Designing a nanobody against a bacterial tRNA-binding protein

The target is a bacterial protein containing a tRNA-binding domain, and the sequence here may cover just one domain of it. The site is a patch of loops and strands beside a short helical stretch, mixing charged and nonpolar side chains.

Target: MGTVSFEEFSRIEMRVGKVESVEDHPGADKLYILRVNIGDRTIQTVAGLKPYMNREALKGRLVTVVVNLEPAMLRGVRSEGMILAAQEGERVVLLVPDGEIGAGARIR

Starting nanobody: QVQLAESGGGLVQAGGSLRLSCAASGRNFRPKTMGWFRQAPGKERDFVAGIIISTGRTYYADSVKGRFTITRDNYKNTLYLQMDSLKPEDTAVYYCKGIYESLSSTKEISVWGQGTLVTVSS

All structures and binding effects here are computed, not measured. Numbering is sequential along each chain, rather than by an antibody scheme. Each round edits the running best, initially the starting nanobody, and is compared with it.

At the outset, the binder's CDR2 loop meets target E23, while its framework residues F37 and F47 cover target G27. Its CDR1 and CDR3 loops supply salt bridges to target D24, D29 and K50.

Q: Round 1 changes CDR2: G to S at position 50, I to L at 52 and Y to D at 59. What happens?

A: The variant ranks lower and cannot be placed reliably. Binder G50 grazes target P26, I52 lies against E23 and P26, and Y59 hydrogen-bonds to E23 while covering P26, I33 and V77. Aspartate may suit that largely nonpolar patch poorly, though no edit is isolated.

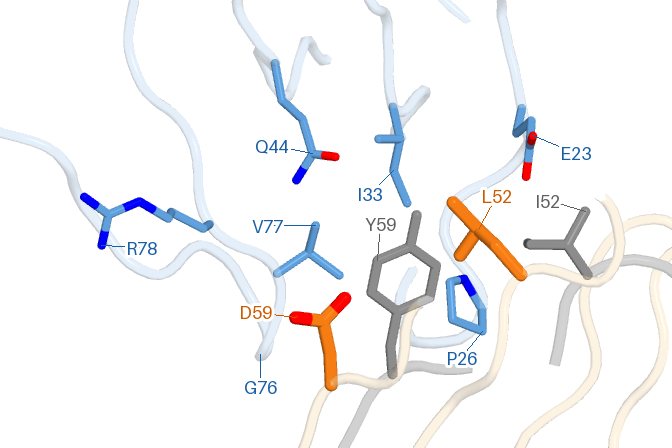
Y to D at 59 and I to L at 52 near target E23, P26, I33 and V77, with old side chains gray, new ones orange and target residues blue. Throughout, dashed lines are the polar contacts of just the one model drawn; only those that persist from model to model count as bonds in the text.

Q: Round 2 pairs K to Q at position 32, in CDR1, with I to L at 52. How does it fare?

A: Binding is predicted to weaken, and the pose is uncertain. Glutamine cannot replace binder K32's salt bridge with target D24. Leucine at 52 appears in both rounds so far, so its different branching may also matter.

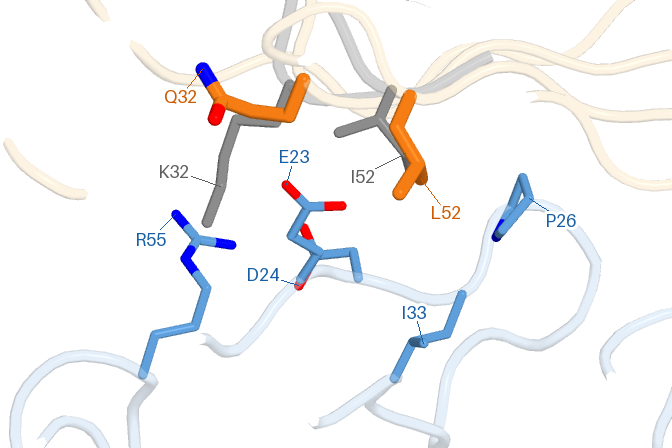
I to L at 52 and K to Q at 32, with target E23, D24, P26 and R55.

Q: What follows from round 3's CDR2 edits, I to L at position 51 and R to K at 57?

A: The design ranks lower, without a dependable pose. Binder I51 only brushes target P26, while R57 forms a salt bridge with E23. Lysine keeps the charge, so charge alone cannot explain the result.

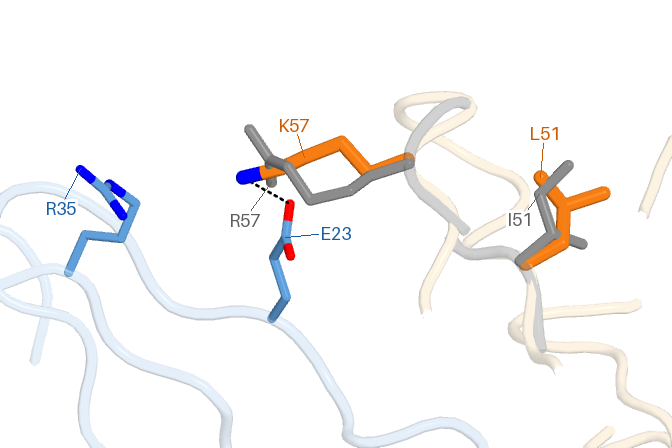
R to K at 57 and I to L at 51, with target E23 and R35.

Q: Round 4 tries I to V at position 51 and, in CDR3, S to Y at 110. What is the effect?

A: The ranking holds about level, and neither edit is kept. Valine brushes target P26 as isoleucine does. Tyrosine rests against target D29, which serine hardly reaches, without evident benefit.

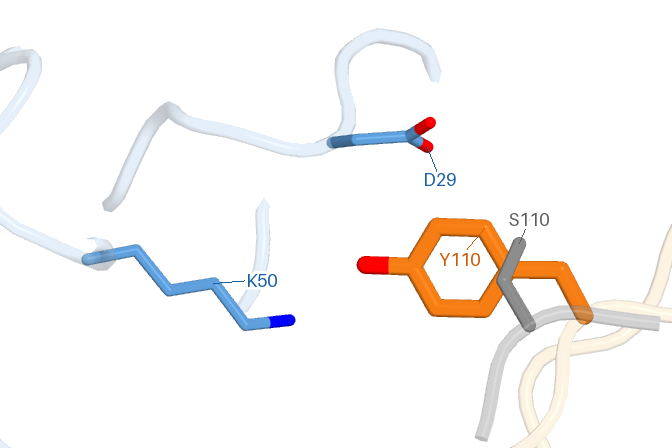
S to Y at 110, with target D29 and K50.

Q: Round 5 makes R to Y at position 57 and, in CDR3, K to Y at 97. Where does it rank?

A: It ranks lower, and its placement is unresolved. Binder R57 and K97 form salt bridges with target E23 and D29, respectively. Uncharged tyrosines can make neither, a plausible cost.

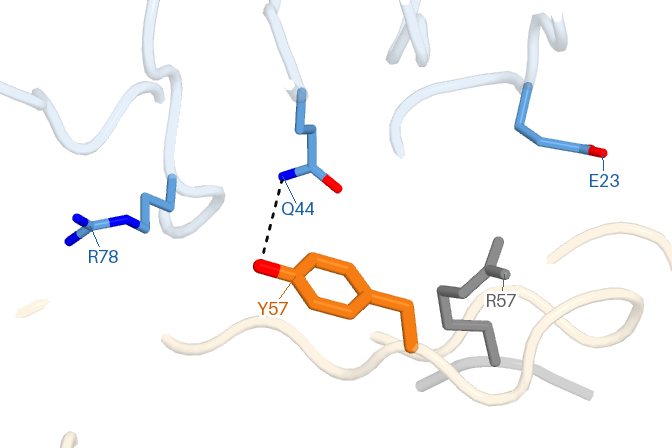
R to Y at 57, with target E23, Q44 and R78.

Q: How about round 6, with K to L at position 32, R to N at 57 and T to S at 106?

A: Predicted binding is about unchanged, so the running best stays. Leucine gives up the bridge to target D24 but also removes a positive charge near target R55. Asparagine hydrogen-bonds to E23 instead of pairing charges, and CDR3 position 106 makes no lasting contact either way. Neither bridge appears essential.

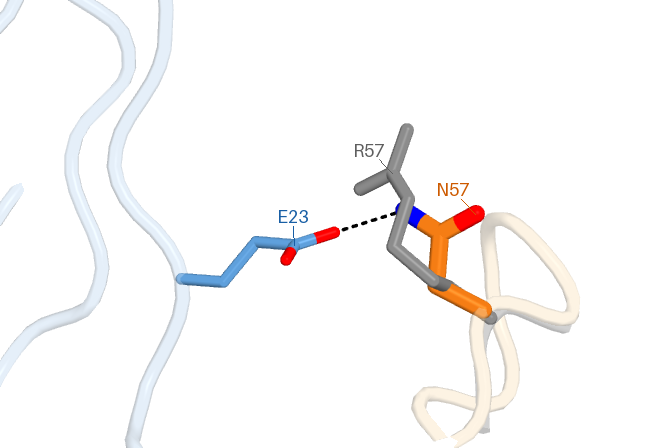
R to N at 57, with target E23.

Q: Round 7 makes only Y to R at position 59. What results?

A: The edit is predicted to destabilize the complex, leaving no trustworthy pose. Binder Y59's ring probably covers target P26, I33 and V77 better than a flexible, charged chain can.

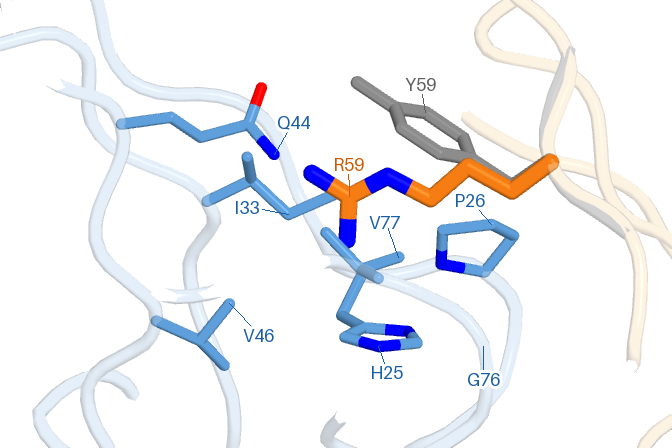
Y to R at 59, laid onto the earlier design's pose, with target P26, I33 and V77.

Q: Round 8 combines T to N at position 33, in CDR1, with R to N at 57. What changes?

A: The variant ranks about the same and is set aside. Binder N33 preserves threonine's contact with target P26. N57 touches and hydrogen-bonds to E23, apparently an adequate substitute for the salt bridge.

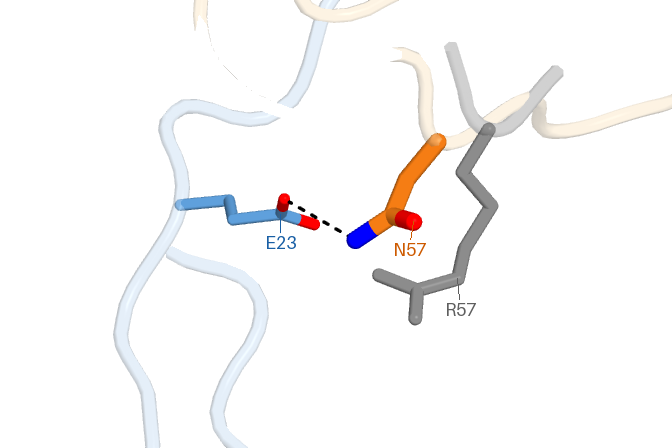
R to N at 57, with target E23.

Q: What do round 9's CDR1 edits do, K to N at position 32 and M to V at 34?

A: They are predicted to weaken binding, and no clear pose emerges. Losing the bridge to target D24 is an incomplete explanation, given round 6. Binder M34 scarcely meets target P26, but might support the nanobody's own fold.

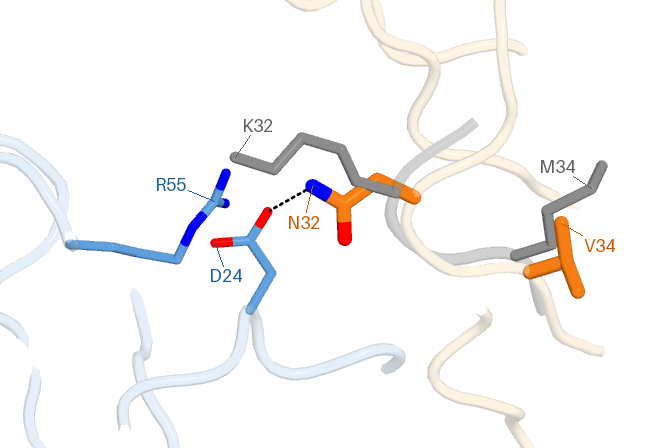
K to N at 32 and M to V at 34, with target D24 and R55.

Q: Round 10 tests S to A at position 110. How does it compare?

A: Its rank is essentially unchanged, and it is not adopted. The faint contact with target D29 disappears. With round 4, this suggests a tolerant position.

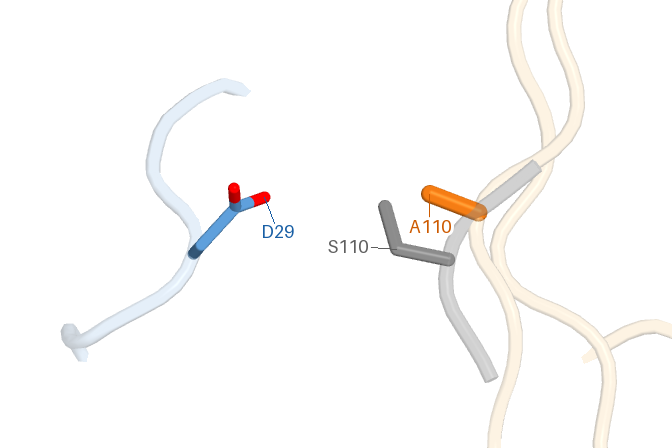
S to A at 110, with target D29.

Q: Round 11 brings T to K at position 33 and, in CDR3, E to Y at 108. What is predicted?

A: The complex is predicted to be destabilized, its arrangement uncertain. Lysine may crowd target P26, where binder T33 sits. Tyrosine removes a negative charge near target D24 but forfeits binder E108's bridge to target K50.

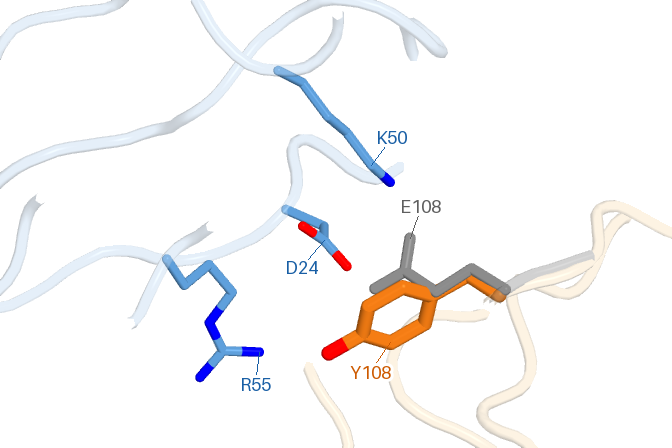
E to Y at 108, laid onto the earlier design's pose, with target D24, K50 and R55.

Q: Round 12 makes T to S at position 55, in CDR2. What happens?

A: The ranking hardly moves, and threonine stays. Both side chains offer a hydroxyl that hydrogen-bonds to target E23.

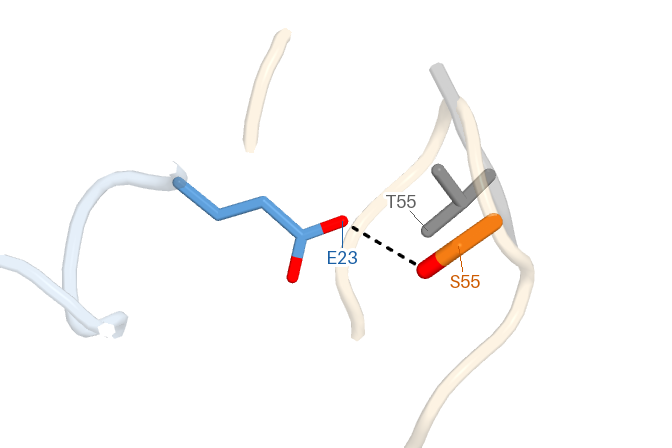
T to S at 55, with target E23.

Q: Round 13 joins K to L at position 32, I to T at 52 and, in CDR3, I to K at 99. How does it fare?

A: It is predicted to strengthen binding greatly and becomes the running best. Binder I99 only skims target K50. K99, despite the like charge there, forms a salt bridge with D24 and hydrogen-bonds to the backbone of H25 and A28. It thus takes over the partner that position 32 gives up, while leucine just grazes target R55.

Binder T52 keeps isoleucine's contacts with target E23 and P26 and adds a hydrogen bond to E23. Binder S54 and the T55 backbone also gain bonds to E23, while Y59 loses its own. Better polar pairing plausibly explains the gain, but no edit earns sole credit.

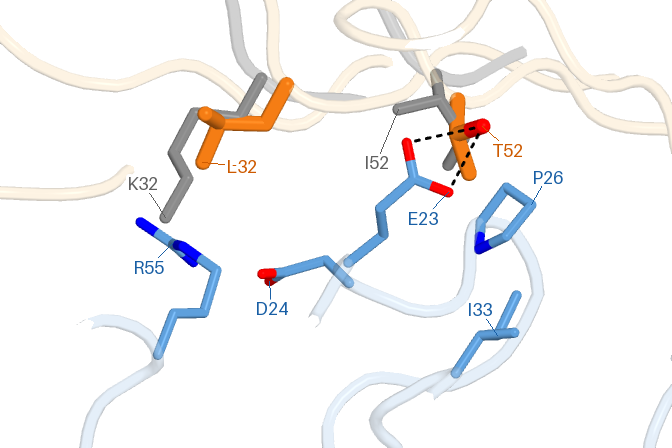
I to T at 52 and K to L at 32, with target E23, D24, P26 and R55.

Q: Round 14 adds I to V at position 51 and, in CDR3, E to R at 101. What follows?

A: The design ranks higher, and both edits carry forward. Binder E101 pairs with target R55, whereas arginine pairs with neighboring E56, despite R55's like charge. Position 51 still only brushes target P26, making the new bridge the likelier, though unisolated, cause.

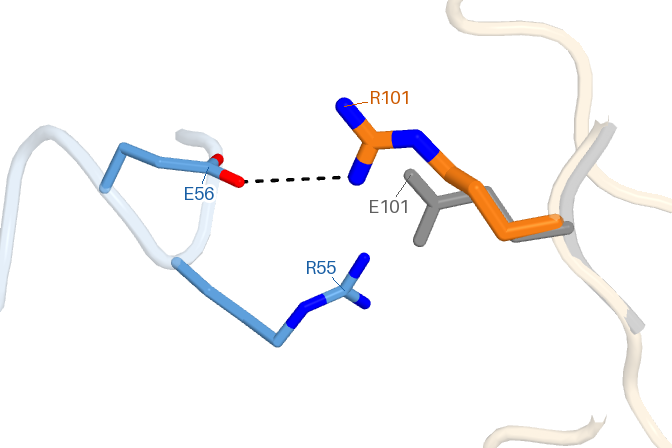
E to R at 101, with target R55 and E56.

Q: Round 15 revisits T to S at position 55. What is the result?

A: It is predicted to stabilize the complex and is kept. Serine retains the side-chain and backbone hydrogen bonds to target E23, but threonine's packing and binder S54's bond are lost. These contacts do not explain the gain. The contrast with round 12 suggests that the surrounding edits matter.

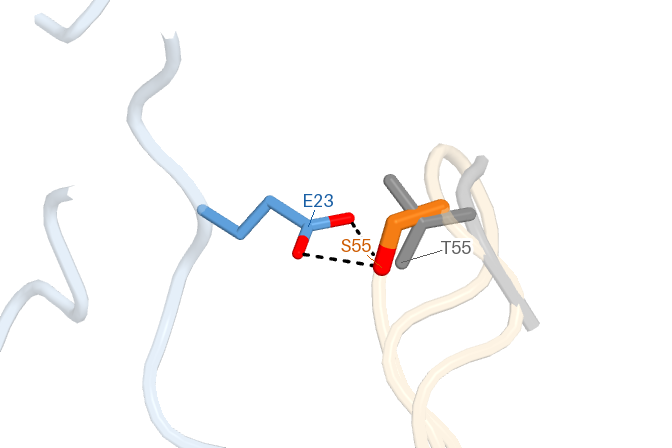
T to S at 55, with target E23.

Q: Round 16 tries T to N at position 52 and R to N at 57. Where does it land?

A: It ranks far lower. Binder N52 bonds to the backbone of target D24 but loses threonine's E23 bond and P26 contact. R57, by now resting against the like-charged target R35, gives way to an asparagine bonded to E23. Binder Y59 regains its E23 bond, but S55's backbone bond and K99's bond to A28 vanish. Since N57 is tolerated earlier, position 52 is the stronger suspect.

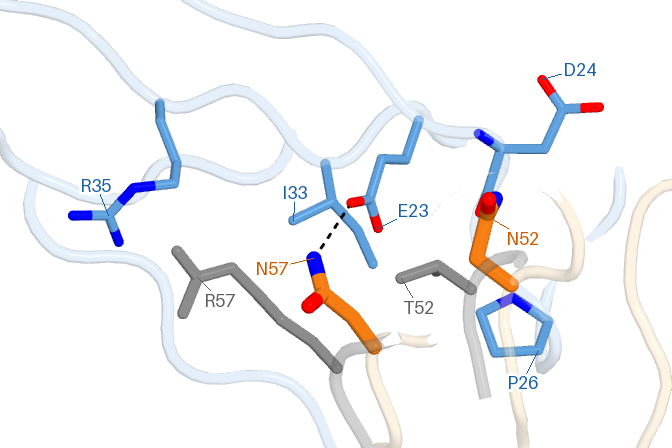
T to N at 52 and R to N at 57, with target E23, D24, P26 and R35.

Q: What comes of round 17, with T to Q at position 33, R to K at 57 and E to K at 108?

A: Predicted binding weakens sharply, with no reliable placement. Binder E108 now bridges target K50 and R55, both of which lysine would be expected to repel. Glutamine may also be too long for binder T33's spot against target D24 and P26.

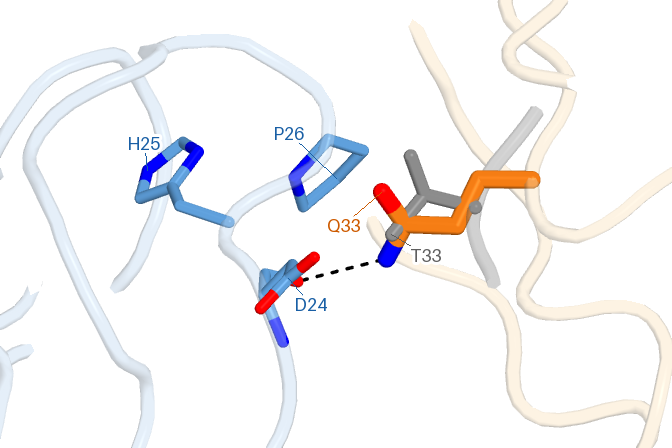
T to Q at 33, with target D24, H25 and P26.

Q: Round 18 makes L to F at position 32, R to P at 57 and Y to K at 59. What happens?

A: The variant ranks far lower, its pose undetermined. Lysine removes the ring against target I33 and V77, proline may distort CDR2, and phenylalanine adds bulk near target R55. Any of these could contribute.

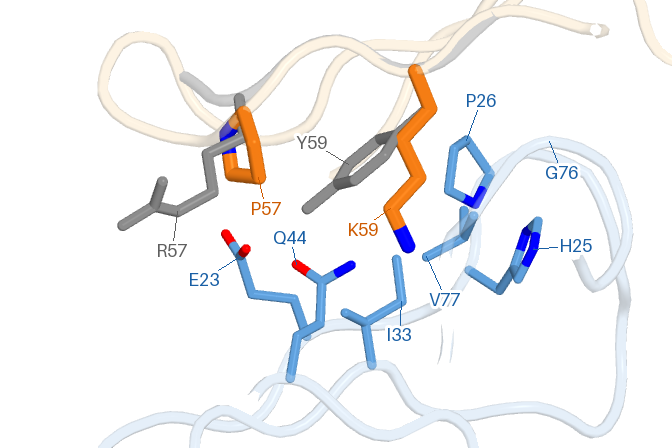
Y to K at 59 and R to P at 57, laid onto the earlier design's pose, with target E23, I33 and V77.

Q: Round 19 changes S to G at position 54, S to L at 55 and Y to H at 59. How does it compare?

A: It is predicted to destabilize the complex markedly. Glycine, like serine, only grazes target E23. Leucine keeps the backbone bond to E23 but has no hydroxyl to offer, and histidine still touches I33 and V77. Binder D62 gains contact with target M73, while F47 loses R75 and T52 loses P26, suggesting a shifted fit.

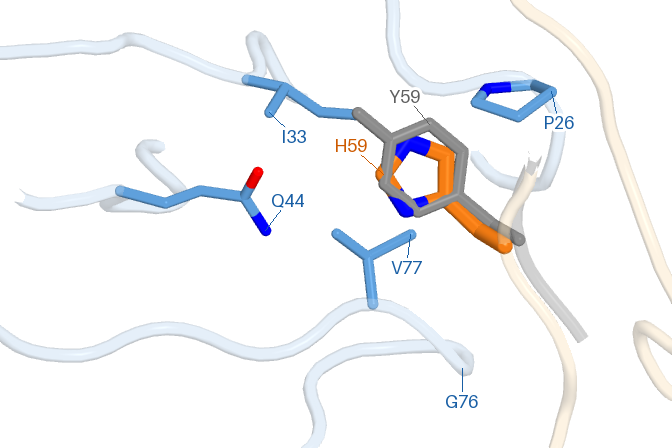
Y to H at 59, with target P26, I33 and V77.

The best design is round 15's, which ranks far above the start and has a confidently modelled interface. It carries L32, V51, T52, S55, K99 and R101.

Final nanobody: QVQLAESGGGLVQAGGSLRLSCAASGRNFRPLTMGWFRQAPGKERDFVAGVTISSGRTYYADSVKGRFTITRDNYKNTLYLQMDSLKPEDTAVYYCKGKYRSLSSTKEISVWGQGTLVTVSS

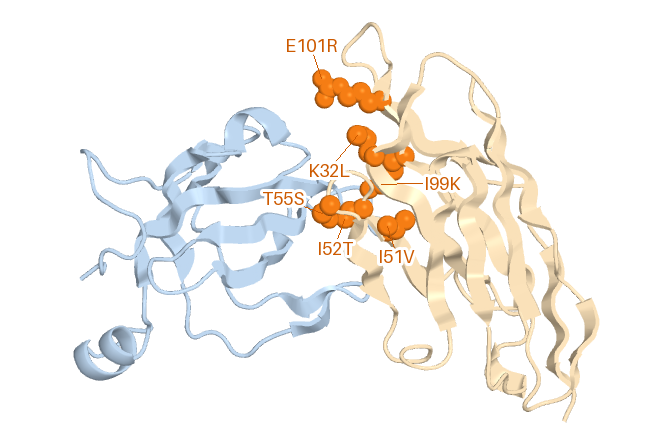
The final complex, with the target pale blue, the binder pale orange and side chains that differ from the start as orange spheres.

For this target, the predictions favor small hydroxyl side chains at binder positions 52 and 55, hydrogen-bonding to target E23. They favor compact T33 and aromatic F37 and F47 over the target's P26 and G27 loop, with tyrosine at 59 against I33 and V77. In CDR3, they favor matched charges: binder K97 with target D29, K99 with D24 and the nearby backbone, R101 with E56, and E108 with K50 and R55.

They disfavor arginine at binder position 59. On the weaker evidence of combined edits, they also disfavor other replacements there, leucine or asparagine at 52, leucine at 55, long side chains at 33, and losing the charges at 97 or 108.